User: The target is dihydroorotate dehydrogenase.

Target sequence: MQETPAIIYKIVPETLWTAARAEGMFEGAAIDLTDGFIHFSTAKQVAETAARHFSGQVDLLLIAVDGAALGDKLVYEPSRGGDLFPHLYAPLPFSAVLWETPLSLDHDGQHQFPEIL

Starting minibinder: QKIEIRETKFEYTETDKILLVKQREVLVKTDDGKEYEVTINLLYNKKTKEFYAYAKIIDPNGKEMTIYIKNPEEILYILQ

The predicted pose of the binder on its target:
């Protein structure tokens, strides 16, 4: 029994996500295709992900995904820093997507996350 | 609260993978006068042969959120 049917998150350029929505499936961003799996973050990890990999970037979306809907292709594996991160070894179906919202920079240049994390 | 339905043009958009089956624009006006624009999209994935749906919501300040609808077959009657 999995103990954490948790919502997981991905930060994606808006143009990439819009194209994926028109195709009916999200196969990954460039780094995901290179690594062979789709990178996600948990709620506790996503702000650091934004700071480390998306600092200063605009036109981003925050995507919330139902990890429980992804089955055994979603695995938690060690990544940089040794912490476990959710990795999806399959394309992301839109049936698993819960919501998306623009991820905007504040006046200090940091991404503002919605309260519903 | 009041819901004002604003009909959009019924449009079919077809790609080799996705069919936009129906789109409906709804204006929701709450009792305090705030207005939310909601666009509901019903789509059909030709490869998986499954419907899926999402609603784009714009709040009074212009902030956007898109919510995916888990039971798209239930909204077929609403979108007619």
């Amino acid at each position: 029994m999995q103990e954490t049917p948790a919502i997981i998150y991905k930060i994606v350029p808006e143009t990439l996500w819009t194209a994926a929505r028109a195709e009916g499936m999200f196969e990954g961003a460039a780094i995901d295709l290179t690594d062979g799996f789709i990178h996600f973050s948990t709620a506790k990890q996503v702000a650091e992900t934004a700071a480390r990999h998306f600092s200063g970037q605009v036109d981003l979306l925050l995507i919330a995904v139902d990890g429980a809907a992804l089955g055994d292709k979603l695995v938690y594996e060690p990544s940089r820093g040794g912490d476990l991160f959710p990795h999806l070894y399959a394309p992301l179906p839109f049936s698993a997507v819960l919501w998306e919202t623009p991820l905007s920079l504040d006046h200090d240049g940091q991404h503002q996350f919605p309260e519903i994390l | 609260q009041k819901i004002e339905i604003r009909e959009t043009k019924f449009e079919y958009t077809e790609t080799d993978k996705i069919l936009l089956v129906k789109q409906r624009e709804v204006l929701v006006k709450t009792d305090d006068g705030k207005e939310y624009e909601v666009t509901i999209n019903l789509l059909y994935n030709k490869k998986t042969k499954e419907f899926y749906a999402y609603a784009k919501i714009i709040d009074p300040n212009g902030k956007e959120m898109t919510i995916y609808i888990k039971n798209p077959e239930e909204i077929l009657y609403i979108l007619q």

All structures and binding outcomes here come from computed models of the complex, not from measurements.

What happens when the binder takes Y52L and Y68Q together?

Model: Predicted affinity decreases sharply. In the starting binder, Y52 hydrogen-bonds to the backbone of target R21 and rests against F94. Binder Y68 hydrogen-bonds to target R21 and E100 and lies among F94, V97 and L98. With both rings replaced, the model cannot place the binder reliably. Lost aromatic packing may be responsible, but neither mutation is tested alone. The start remains the running best.

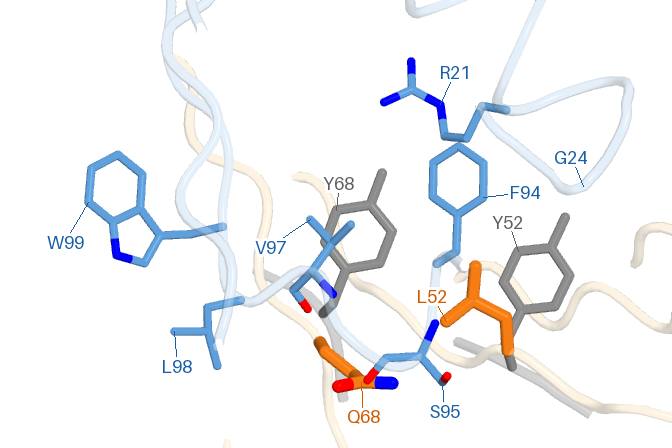
Y68Q and Y52L laid onto the earlier pose, with old side chains gray, new ones orange and target residues, including R21, F94 and L98, blue. Dashes in these pictures mark polar contacts in a single prediction; the text follows the consensus of the predictions, so the two can differ.

User: What does I67P do?

Model: This variant scores far below the running best and is dropped. Binder I67 only grazes target L98 and W99, but its neighbours T66 and Y68 form backbone hydrogen bonds with the target's strand. Proline lacks a backbone NH and fits poorly in a sheet, so it probably distorts this stretch. No dependable binding pose emerges.

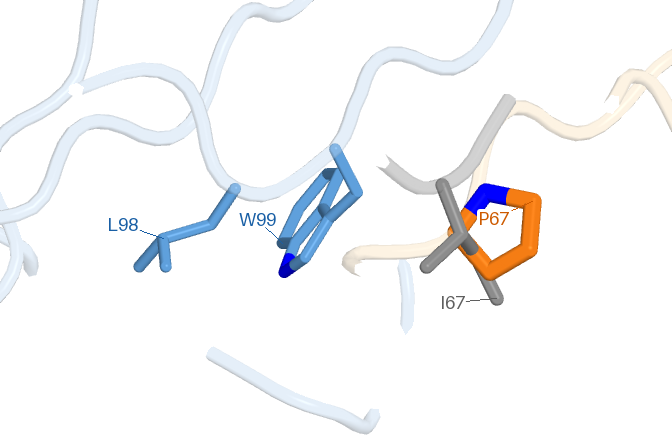
I67P overlaid on the earlier pose, beside target L98 and W99.

User: How about E64Y, on the same binder strand?

Model: Predicted binding is essentially unchanged, so E64 stays. Glutamate and tyrosine both make a backbone hydrogen bond to target T101 and lean on P102. A bond made through the backbone needs no particular side chain, which may explain why such different residues do equally well.

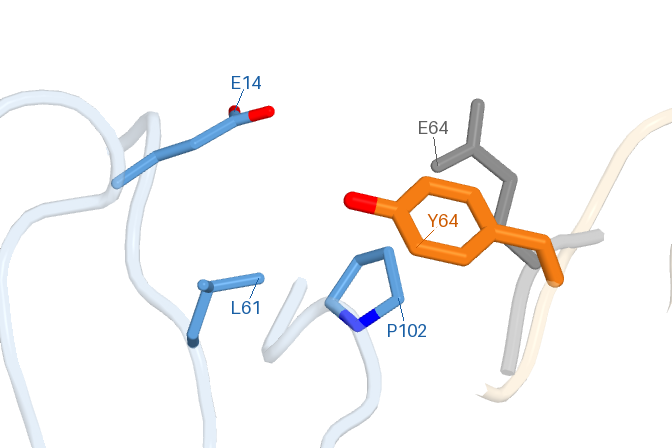
E64Y with target E14, L61 and P102.

User: And I67V combined with K70Q?

Model: The pair scores level with the running best and is not kept. Valine, a good strand former like isoleucine, makes the same glancing contact with target L98 and W99. In the binder's loop, K70Q gives up a salt bridge to target D66 and only brushes S95, V97 and L98. Meanwhile, binder K47 gains a hydrogen bond to the backbone of target E23. The salt bridge may matter little, or the changes may offset each other.

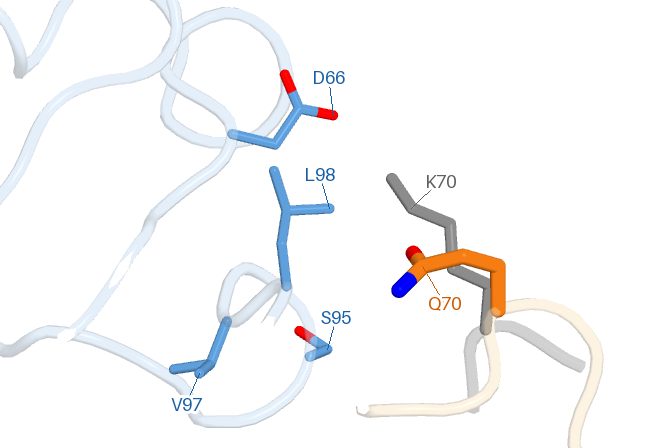
K70Q with target D66, S95, V97 and L98.

User: What comes of Y44F?

Model: By the model, it is about as likely to bind as before. Position 44, on the binder's third strand, has no consistent contact with the target as either residue, so the hydroxyl seems irrelevant to the interface. Y44 stays.

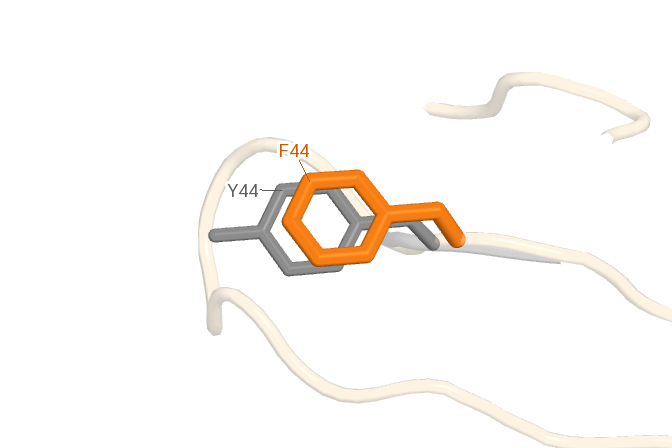
Y44F, with no target residue near enough to draw.

User: What about T66N?

Model: Predicted binding is reduced, and T66 is retained. Asparagine keeps threonine's backbone pairing and packing with target E100, and even adds a hydrogen bond to it. However, binder Y68 loses its hydrogen bond to target R21. That loss, or asparagine's weaker preference for strands, may outweigh the new bond. An added contact has to be weighed against what changes around it.

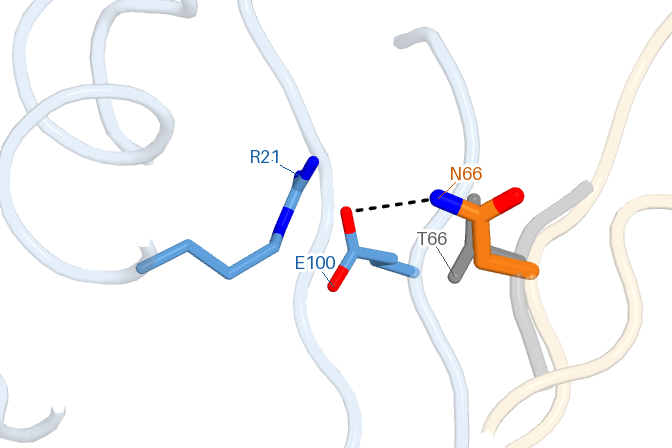
T66N with target R21 and E100.

User: How does Y52I fare?

Model: Predicted affinity increases, and this variant becomes the running best. On the binder's fourth strand, isoleucine gives up tyrosine's hydrogen bond to the backbone of target R21 but still sits against F94. The gains appear elsewhere: binder N45 hydrogen-bonds to the backbone of target E23, while binder Y68 bonds to target W17 and presses against R21. A compact hydrophobic side chain may let the surrounding residues settle more closely. This also suggests that Y68Q was the more damaging half of the first variant, although leucine and isoleucine need not behave alike.

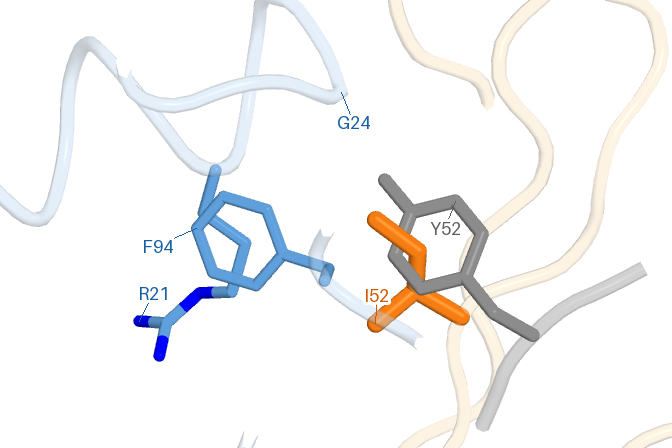
Y52I with target R21, G24 and F94.

User: With I52 in place, what do Y54F and I67P do?

Model: They make the design far less likely to bind, by the model, and neither is carried forward. Beforehand, binder Y54 lies against target R21 and binder I67 skims target L98 and W99. Afterwards, the pose is too uncertain to assign contacts. I67P caused a similar drop alone, so it is the likely cause, and the effect of Y54F is unknown.

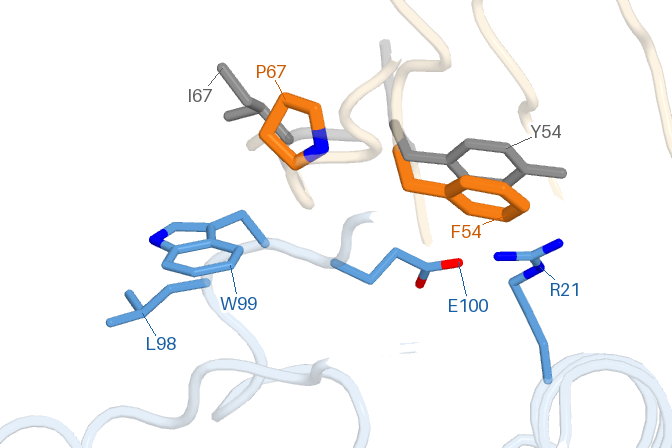
Y54F and I67P laid onto the earlier pose, with target R21, L98, W99 and E100.

User: What is the result of M65Q?

Model: Predicted binding is greatly reduced, so M65 stays. This methionine, on the binder's pairing strand, nestles against target W99 and I116. Glutamine is similar in length but ends in a polar amide, and the model no longer finds a convincing complex. The patch probably needs a nonpolar partner, since burying an amide without hydrogen bonds is costly.

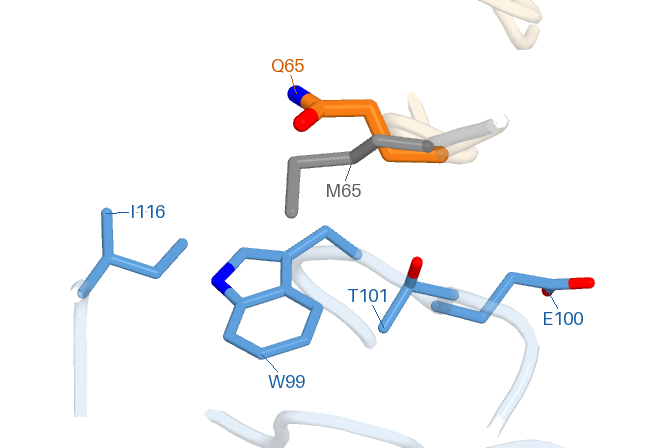
M65Q overlaid on the earlier pose, with target W99, E100, T101 and I116.

User: And I18E together with V26L?

Model: Predicted affinity holds steady, and the running best stands. Both positions are on the binder's second strand. Glutamate at 18 still touches target A22, as isoleucine does, perhaps through the nonpolar stem of its side chain. Position 26 makes no lasting contact before or after.

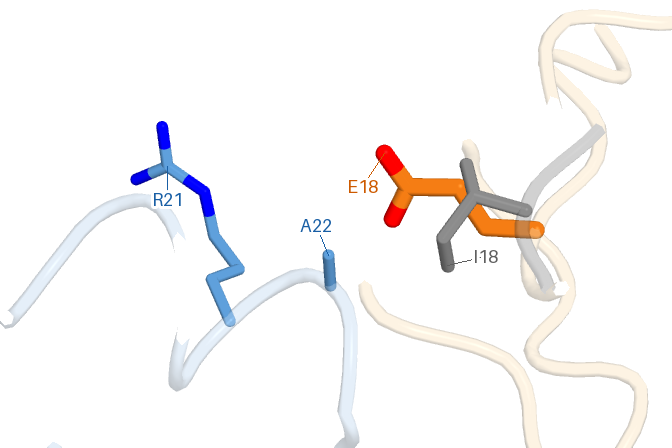
I18E with target R21 and A22.

User: What happens with L43G and Y68L?

Model: The variant scores far below the running best and is discarded. Binder Y68 otherwise hydrogen-bonds to target W17, R21 and E100 while fitting against F94, V97 and L98. Leucine is hydrophobic but has neither the ring nor the hydroxyl. Binder L43 only grazes target R21, though glycine there could destabilize the third strand. The binder has no reliable placement, and either mutation could contribute.

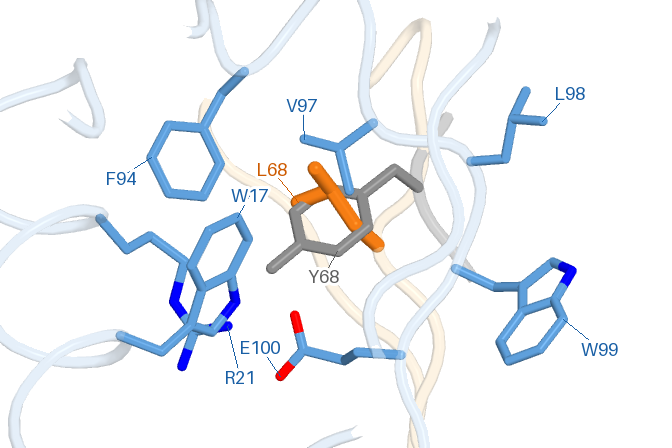
Y68L laid onto the earlier pose, with target residues including W17, R21, F94 and E100.

User: What does V26L do alone?

Model: It leaves predicted binding about the same, and V26 is kept. Neither valine nor leucine engages the target consistently here. This suggests that the earlier pairing with I18E combined two neutral mutations, rather than a gain and a loss.

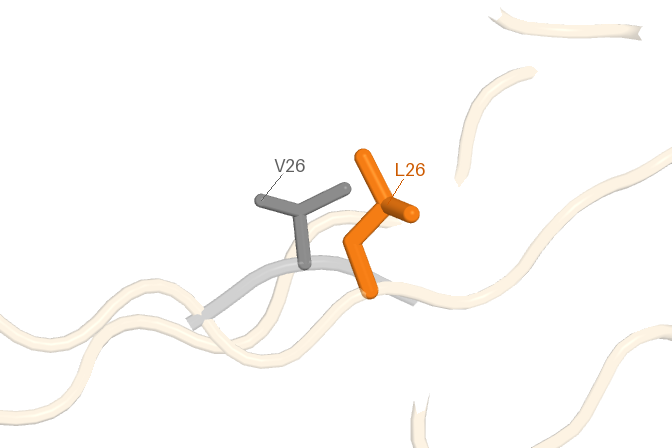
V26L, with no target residue within drawing range.

User: And I67P alone, now that the binder carries I52?

Model: Predicted affinity again decreases steeply, so I67 stays. Its light contact with target L98 and W99 gives way to a complex the model cannot settle on. The contacts gained with Y52I apparently cannot make up for proline in the pairing strand.

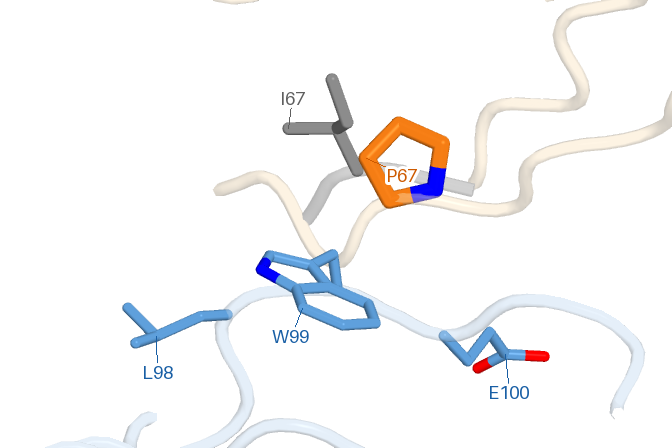
I67P overlaid on the earlier pose, with target L98, W99 and E100.

User: How do I67W and Y68K fare together?

Model: By the model, this variant is much less likely to bind, and it is set aside. It yields no trustworthy pose from which to read new contacts. Lysine puts a flexible, positive side chain where the tyrosine ring meets target F94, V97 and the positive R21, which is plausibly a poor match. Tryptophan may also crowd target L98 and W99, which isoleucine only skims. The two effects cannot be separated.

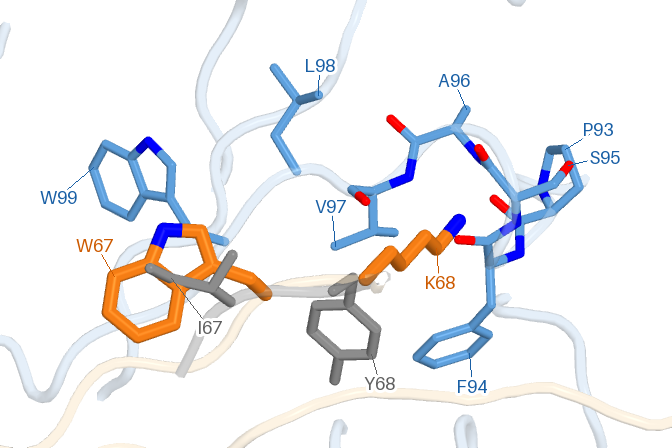
Y68K and I67W laid onto the earlier pose, with target residues including F94, V97, L98 and W99.

User: What about F51Y?

Model: It scores on a par with the running best and is not adopted. Although next to binder I52, position 51 has no stable target contact with either ring. Adjacent side chains in a strand point opposite ways, which may explain the difference.

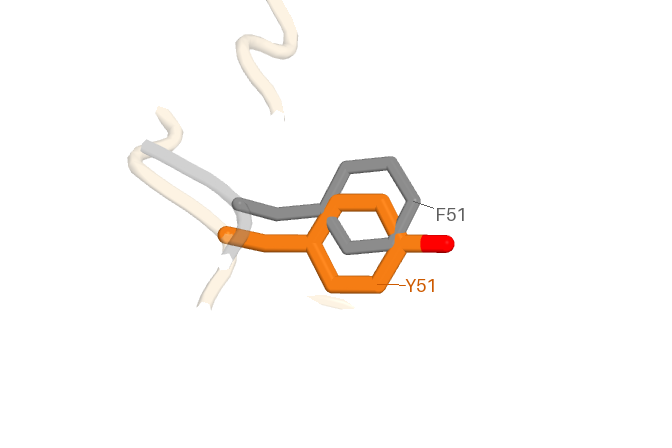
F51Y, with no target residue close enough to show.

User: What do Y54W and E74D do?

Model: Predicted binding is improved, and both mutations join the running best. Binder W54 lies against target R21 as tyrosine did, and its larger ring may offer the arginine a broader surface. Position 74, in the binder's helix, has no regular target contact as either acid. Elsewhere, binder K70 gains a hydrogen bond to the backbone of target V97, while binder M65 loses contact with target I116. Location makes Y54W the likelier contributor, but no variant isolates it.

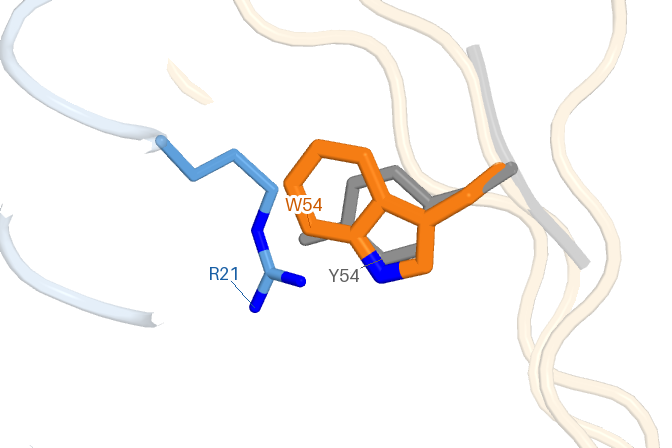
Y54W with target R21.

User: Which design is best overall?

Model: The one carrying Y52I, Y54W and E74D, which scores far above the start and has a confidently predicted interface.

Final sequence: QKIEIRETKFEYTETDKILLVKQREVLVKTDDGKEYEVTINLLYNKKTKEFIAWAKIIDPNGKEMTIYIKNPEDILYILQ

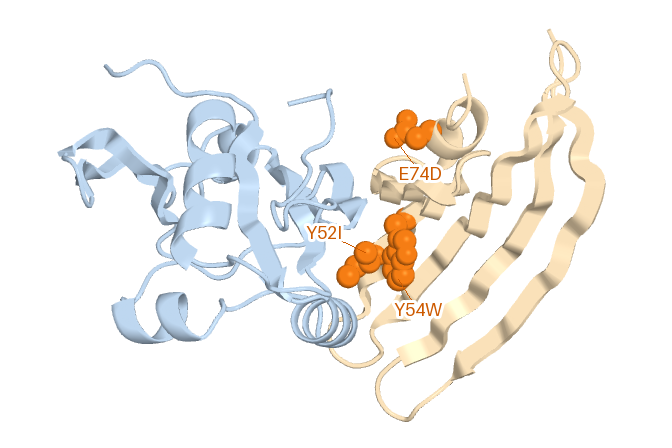
The whole final complex, with the target pale blue, the binder pale orange and side chains that differ from the start as orange spheres.

User: What does this target want from a binder?

Model: The predictions favor a binder strand, positions 64 to 68, running along target L98 to P102 and held by backbone hydrogen bonds. Tyrosine at 68 appears central, combining packing around target F94, V97 and L98 with hydrogen bonds to W17, R21 and E100, although it is only ever replaced alongside another mutation. On the same strand, the model prefers nonpolar methionine at 65, against target W99, and threonine over asparagine at 66.

On the binder's fourth strand, the predictions favor compact, hydrophobic isoleucine at 52, against target F94 and R21, and an aromatic ring at 54, possibly best as tryptophan, against R21. Around the edges, binder K17 forms a salt bridge with target E23, while binder N45 and K70 hydrogen-bond to the target's backbone. The mutations tried at binder positions 18, 26, 44, 51 and 64 make little predicted difference.

The predictions argue against proline at binder position 67, a polar amide at 65, and combinations that remove Y68.